The target was a MoaD/ThiS family protein from Chloroflexota: MHISVVLYGAARVVIGQPLVEVSFEAPSITLGQLLERMITIYPRARPYLLDETGLLPSYMRVLINNARPDPDATLATTLHHKDQVALLVAVAGGQDRAPGFNPGR

The starting binder was an antibody Fv: VH: QVQLVQSGAEVKKPGASVKVSCKASGYTFTDHKIHWVRQAPGQGLEWMGYIFPAIAHTKYHQNFKDRVTMTRDTSISTAYMELSRLRSDDTAVYYCARAPPSDLSGSAFAYWGQGTTVTVSS VL: DIVMSQSPSSLSASVGDRVTITCKSSQSVYLSYTGKNLLAWYQQKPGKSPKLLIYWASNLESGVPDRFSGSGSGTDFTLTISSLQPEDFATYYCQQGKNGVTFGQGTKLEIK

In silico complex, binder last:
Amino acid sequence: MHISVVLYGAARVVIGQPLVEVSFEAPSITLGQLLERMITIYPRARPYLLDETGLLPSYMRVLINNARPDPDATLATTLHHKDQVALLVAVAGGQDRAPGFNPGR
Amino acid sequence: QVQLVQSGAEVKKPGASVKVSCKASGYTFTDHKIHWVRQAPGQGLEWMGYIFPAIAHTKYHQNFKDRVTMTRDTSISTAYMELSRLRSDDTAVYYCARAPPSDLSGSAFAYWGQGTTVTVSS
Amino acid sequence: DIVMSQSPSSLSASVGDRVTITCKSSQSVYLSYTGKNLLAWYQQKPGKSPKLLIYWASNLESGVPDRFSGSGSGTDFTLTISSLQPEDFATYYCQQGKNGVTFGQGTKLEIK
């Protein structure tokens, strides 16, 4: 199973790539499992992807196949083969680095 | 080794502002949030907020959000806390703090600055 | 804010005693997503910065003696010192990290 992760803003900077392909042996995984794998591969990305409580930070937006996940189950959202996950983190001095990005709104 | 070294003691009058610095070393400054915690004489610990240096994102405790500004200068690995409109009950030791390296939560503090005493007297 | 209440406010004990300090939160500090209780314990000596002893309720920080242990879940937590040493004279604080950060009022431990 393969997930394409598209990176914008500070997430792109810290990871050093605009796109990362991630593979799992399972037929499906959660968004939380994807983020933990990303942190395993890129340990310095941790404070961009998960906050101090292990939830999505207020400065990070996730899109799954260009749609916002269910706000009540964001990290529990199921991902399937060939899903595209966009991770958008604002940089200092910039508010809207990618379409639809709006941290803290 | 991780070190947080703070600026020296300050004496201020009511209504003034104070800006405390916290210089980080022994790690990549932008990789970790810096929290600020104060302690009034004979009192417990009070969390003020944090800054995430990489993106200048801040979160302030409600009690301080009108008067505190947290900033950083990444070129010198230094975080700042500025508290304005000082009152006598702002007399405290001010600490900067950082989570341990293994910390997914980021909310426990393994590394502390030495503290900066701020005295506000009329 | 999540209110953190410690008990007792102070105690006196002898070297070698087993000491327990309790911490109660006004709301659960358990985060089901991570399976962690976001609860820490600190030791502070006069004129010094706090020292982290325990995080995630029961995880011992590196370099902390194993006579210190933490237990509890949800809203009720305990710090235990299994055999009190002279250097354990200090004030102890619990701290929640689930909703902002809040510290308990402290427990002053005096050695008889």

Residues are numbered sequentially along each chain, not by an antibody convention. The site on the target comprised helical R44, R46, P47 and Y48, loop residues from D51 to Y59 and at L75, and strand residue V89 with the loop that follows it. The heavy chain covered most of this surface, while the light chain lay against target T53, L55 and L75. All structures and outcomes described here were computed, and none was tested by experiment.

The first round combined heavy-chain T28Y, F52N and I55W, and predicted binding was far worse than that of the starting design, which remained the incumbent. Heavy-chain T28 had only grazed target R44, but in CDR-H2, F52 had rested on target P47, Y48 and Y59, and I55 on target Y59, V89 and V91. The variant could not be placed reliably. Disruption of this hydrophobic patch was a plausible cause, although no substitution was tested alone.

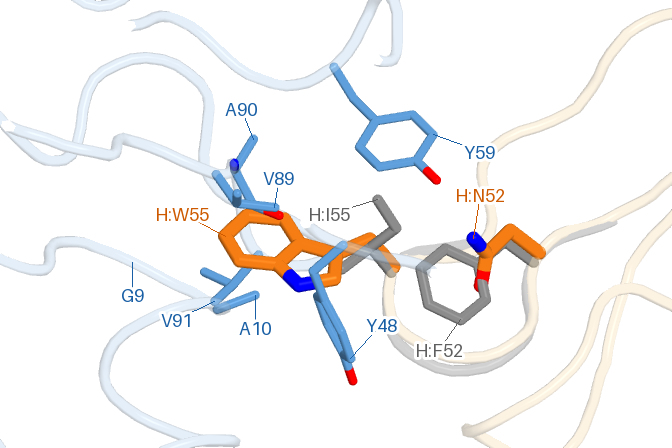
Heavy-chain I55W and F52N are overlaid on the earlier pose near target Y48, Y59 and V89, with old side chains gray, new ones orange and target residues blue. Dashes in these pictures mark polar contacts in a single prediction; the discussion ignores those that don't recur across predictions.

When heavy-chain L104T was applied in round two, modelled contact with the target weakened greatly. This CDR-H3 leucine had lain against target R46, and the variant had no dependable pose. The shorter, more polar threonine probably could not supply the same packing.

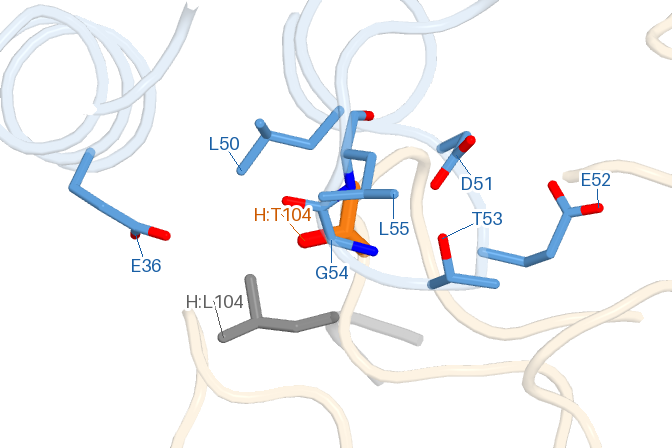
Heavy-chain L104T is overlaid on the earlier pose near target L50 through L55.

In round three, the predicted grip of the heavy-chain Y50F variant loosened sharply. The CDR-H2 tyrosine had only brushed target E52, yet removing its hydroxyl left the binding mode uncertain. A polar group may have mattered beside that carboxylate, but so faint a contact did not explain the size of the loss.

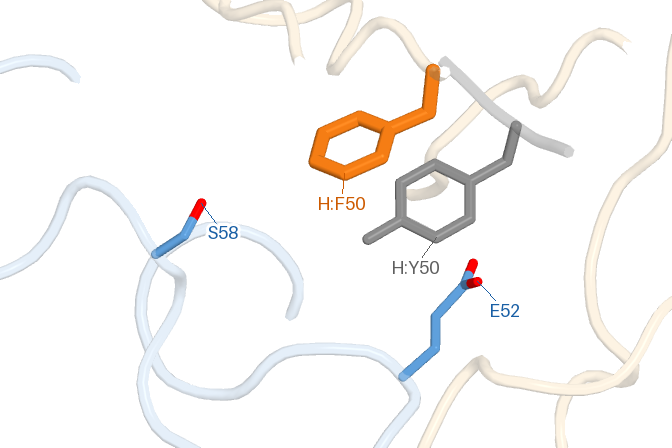
Heavy-chain Y50F is shown with target E52 and S58.

For heavy-chain S105N in round four, the computed verdict was impairment. The CDR-H3 serine had sat at the edge of target D51, E52 and T53. Asparagine may have been too large there, though no trustworthy pose was available to confirm this.

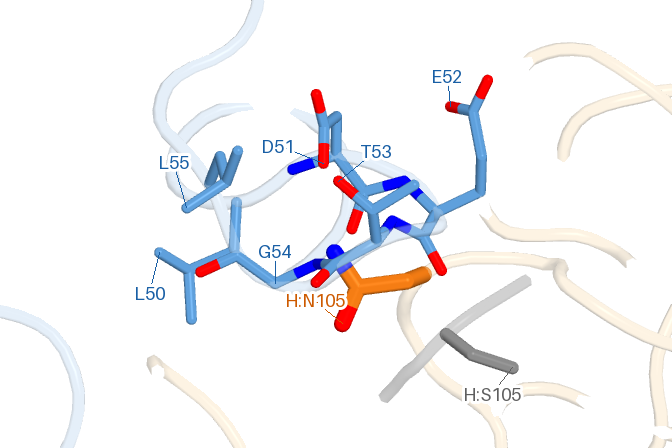
Heavy-chain S105N is overlaid on the earlier pose near target D51, E52 and T53.

After heavy-chain A99V in round five, predicted binding was far better than the incumbent's. Alanine had made no steady target contact, whereas valine reached from CDR-H3 to pack against target E52. Elsewhere, heavy-chain H35 gained a hydrogen bond to target E52, heavy-chain K33 met target Y59, and heavy-chain S102 formed a backbone hydrogen bond with target R46. The added methyl groups apparently filled a gap and settled their neighbours. This variant became the incumbent.

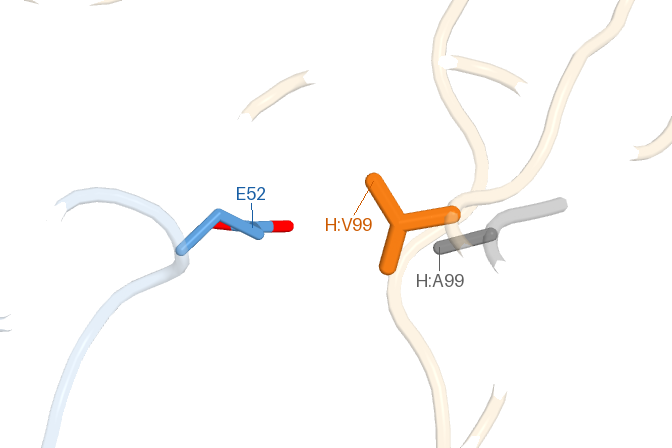
Heavy-chain A99V is shown with target E52.

When heavy-chain D31E was applied in round six, modelled binding persisted essentially unchanged. The longer CDR-H1 acid kept the salt bridge to target R44 but lost aspartate's packing against it, suggesting that charge mattered more than exact fit. Aspartate was retained.

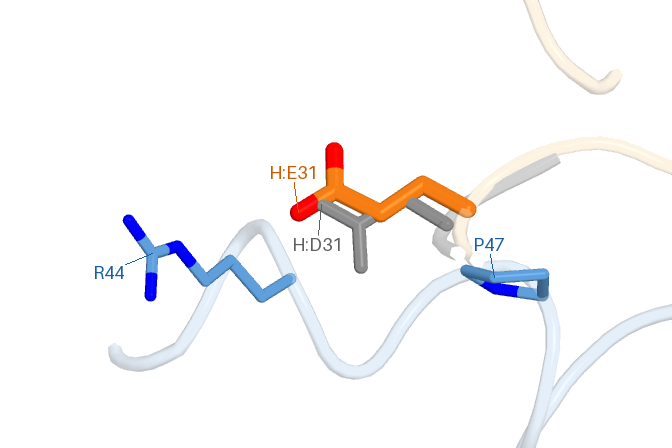
Heavy-chain D31E is shown with target R44 and P47.

In round seven, the computed grip of the heavy-chain A56L variant loosened. The CDR-H2 alanine had no stable partner on the target, and leucine only just reached target A92. These contacts did not account for the decline, and the substitution was dropped.

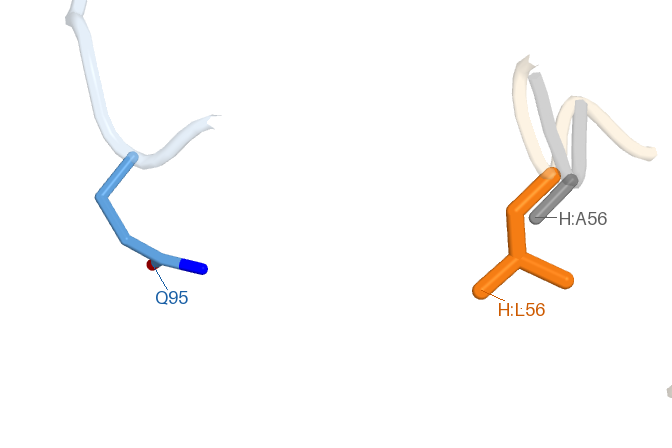
Heavy-chain A56L is shown with target Q95.

For heavy-chain G106W in round eight, the predicted verdict was impairment. The CDR-H3 glycine had shared a backbone-to-backbone hydrogen bond with target E52. Tryptophan instead lay across target E52, T53 and G54, while heavy-chain H35 and V99 lost their contacts with that glutamate. The bulky ring seemed to disturb more than it contributed, so glycine stayed.

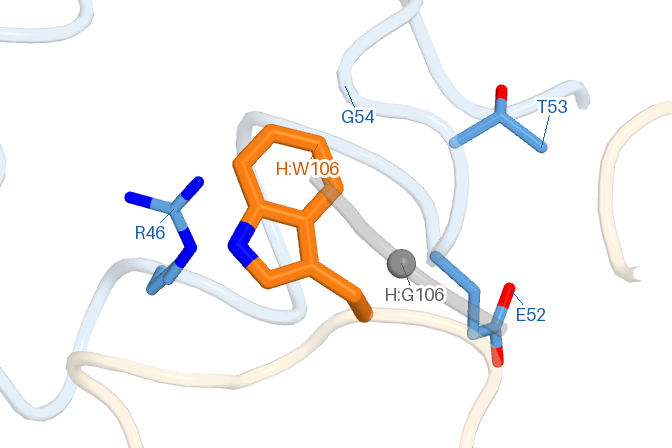
Heavy-chain G106W is shown with target E52, T53 and G54.

After light-chain Y33V in round nine, predicted binding was on par with the incumbent's. This CDR-L1 position exchanged packing on target L75 for packing on target L55, and heavy-chain S102 lost its backbone hydrogen bond with target R46. One nonpolar contact may have stood in for another, or neither may have contributed much. The incumbent was kept.

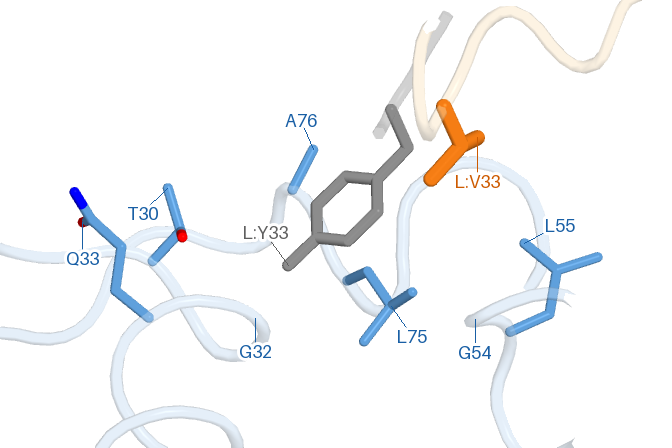
Light-chain Y33V is shown with target L55 and L75.

When heavy-chain K33Y was applied in round ten, modelled contact with the target strengthened. The CDR-H1 lysine had formed a salt bridge with target E52 and leaned on target Y59. Tyrosine packed against both and added a hydrogen bond to the latter. A broad ring with a polar tip apparently repaid the loss of the charge pair, and K33Y joined A99V in the incumbent.

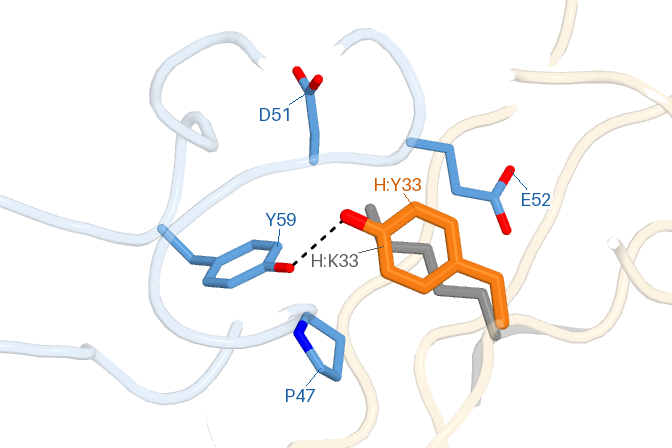
Heavy-chain K33Y is shown with target E52 and Y59.

In round eleven, the predicted grip of the light-chain G97R variant loosened greatly. The CDR-L3 glycine had made only glancing contact with target T53, and no reliable pose emerged with arginine. The long, charged side chain may have been hard to accommodate among these particular neighbours, but the contacts gave no clear cause.

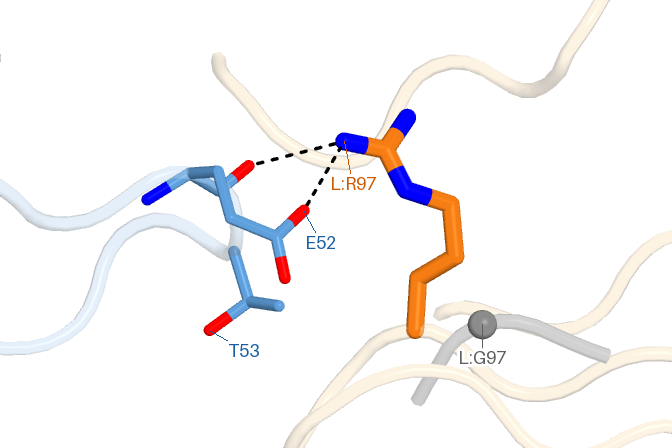
Light-chain G97R is shown with target E52 and T53.

Round twelve combined heavy-chain V99A with light-chain L31V and G97Y, and the computed verdict was severe impairment. Alanine gave up valine's packing on target E52. Light-chain V31 merely skimmed target T53 and L55, where leucine had packed, and light-chain Y97 scarcely reached target E52 and T53. Heavy-chain Y50 and K59 now bonded to target E52 in place of heavy-chain H35 and G106, and heavy-chain Y33 stopped packing on target Y59. Reversing round five probably contributed, but the three effects could not be separated.

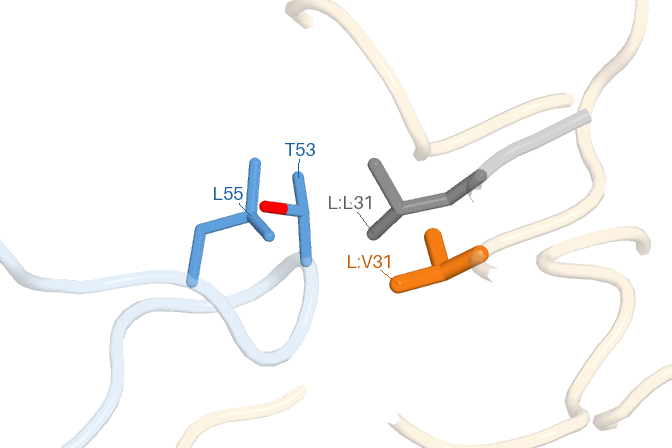
Light-chain L31V is shown with target T53 and L55.

After light-chain Y33N in round thirteen, predicted binding roughly matched that of the incumbent, which was retained. Tyrosine's packing on target L75 gave way to faint contact with target L55 and L75. Since both valine and polar asparagine were tolerated, this position probably carried little of the interface.

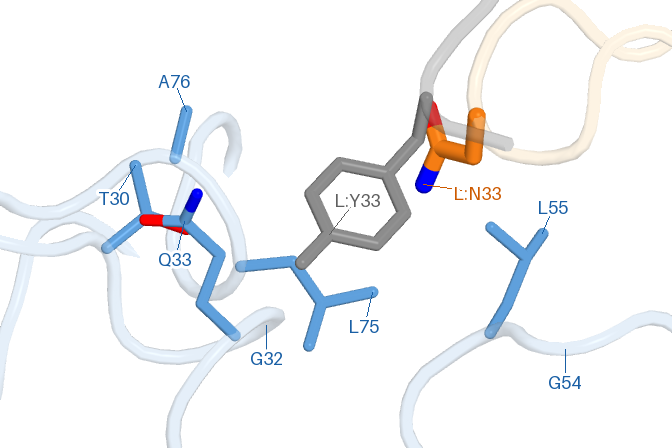
Light-chain Y33N is shown with target L55 and L75.

When light-chain L38N was applied in round fourteen, modelled binding weakened sharply. The CDR-L1 leucine had pressed against target T53, whereas asparagine found no lasting contact, and the binder shifted. Heavy-chain Y33 left target Y59 for target P47 and D51, hydrogen bonding to the proline's backbone, and heavy-chain F52 also lost target Y59. The leucine's nonpolar contact thus appeared to help orient the whole Fv.

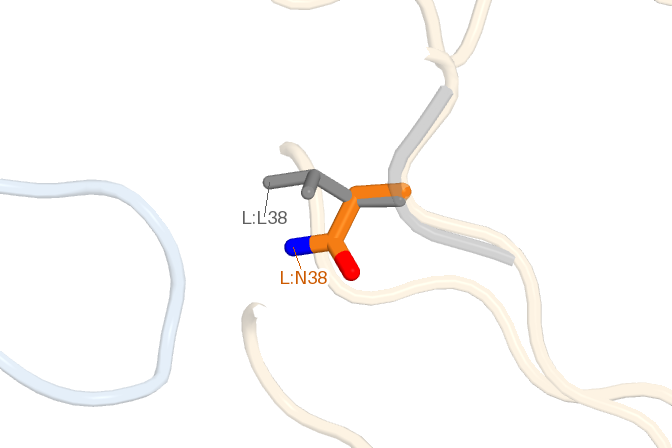
Light-chain L38N is shown with the earlier binder overlaid on the new pose.

Round fifteen combined heavy-chain H57Y with light-chain G97R and V101A, and the predicted grip tightened. In CDR-H2, tyrosine kept histidine's packing on target Y59 and added hydrogen bonds to target S58 and D96. Light-chain R97 formed a salt bridge with target E52, which also gained packing from heavy-chain S107 but lost its backbone bond to heavy-chain G106. Light-chain position 101 had no steady target contact before or after. Because G97R alone had fared badly, its companions presumably accommodated or offset it, perhaps through room freed by the smaller alanine. No single substitution could be credited, and all three were carried forward.

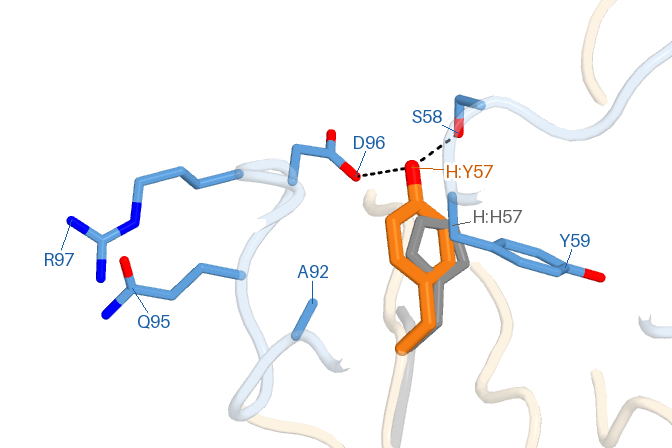
Heavy-chain H57Y is shown with target S58, Y59 and D96.

The best design therefore carried heavy-chain K33Y, H57Y and A99V with light-chain G97R and V101A, and was predicted to bind far better than the starting Fv: VH: QVQLVQSGAEVKKPGASVKVSCKASGYTFTDHYIHWVRQAPGQGLEWMGYIFPAIAYTKYHQNFKDRVTMTRDTSISTAYMELSRLRSDDTAVYYCARVPPSDLSGSAFAYWGQGTTVTVSS VL: DIVMSQSPSSLSASVGDRVTITCKSSQSVYLSYTGKNLLAWYQQKPGKSPKLLIYWASNLESGVPDRFSGSGSGTDFTLTISSLQPEDFATYYCQQRKNGATFGQGTKLEIK

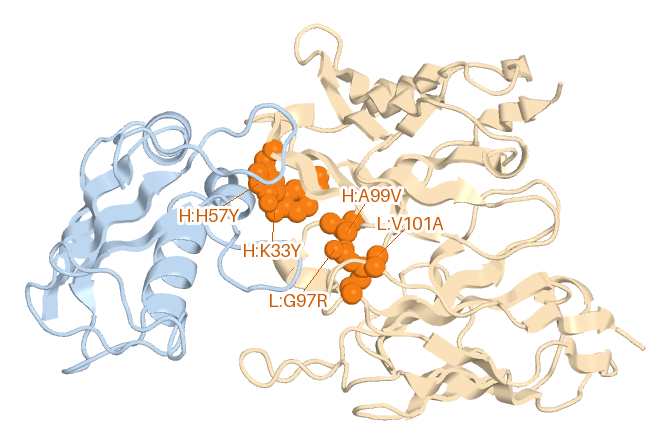
The final complex is shown with the target pale blue, the binder pale orange and the side chains that differ from the start as orange spheres.

Taken together, the predictions favored a binder built around target E52 and Y59. The glutamate suited a compact nonpolar side chain at heavy-chain 99 and a hydrogen-bonding histidine at heavy-chain 35, while arginine at light-chain 97 was favored only with its companion substitutions. Target Y59 and its neighbours suited hydrogen-bonding aromatics at heavy-chain 33 and 57, beside hydrophobic heavy-chain F52 and I55. The models also favored keeping leucine at light-chain 38 and heavy-chain 104, and tyrosine at heavy-chain 50. Either acid served at heavy-chain 31, opposite target R44, and light-chain 33 was permissive. The changes they disfavored were added bulk at heavy-chain 56, 105 and 106, and polar replacements for the leucines that met target T53 and R46.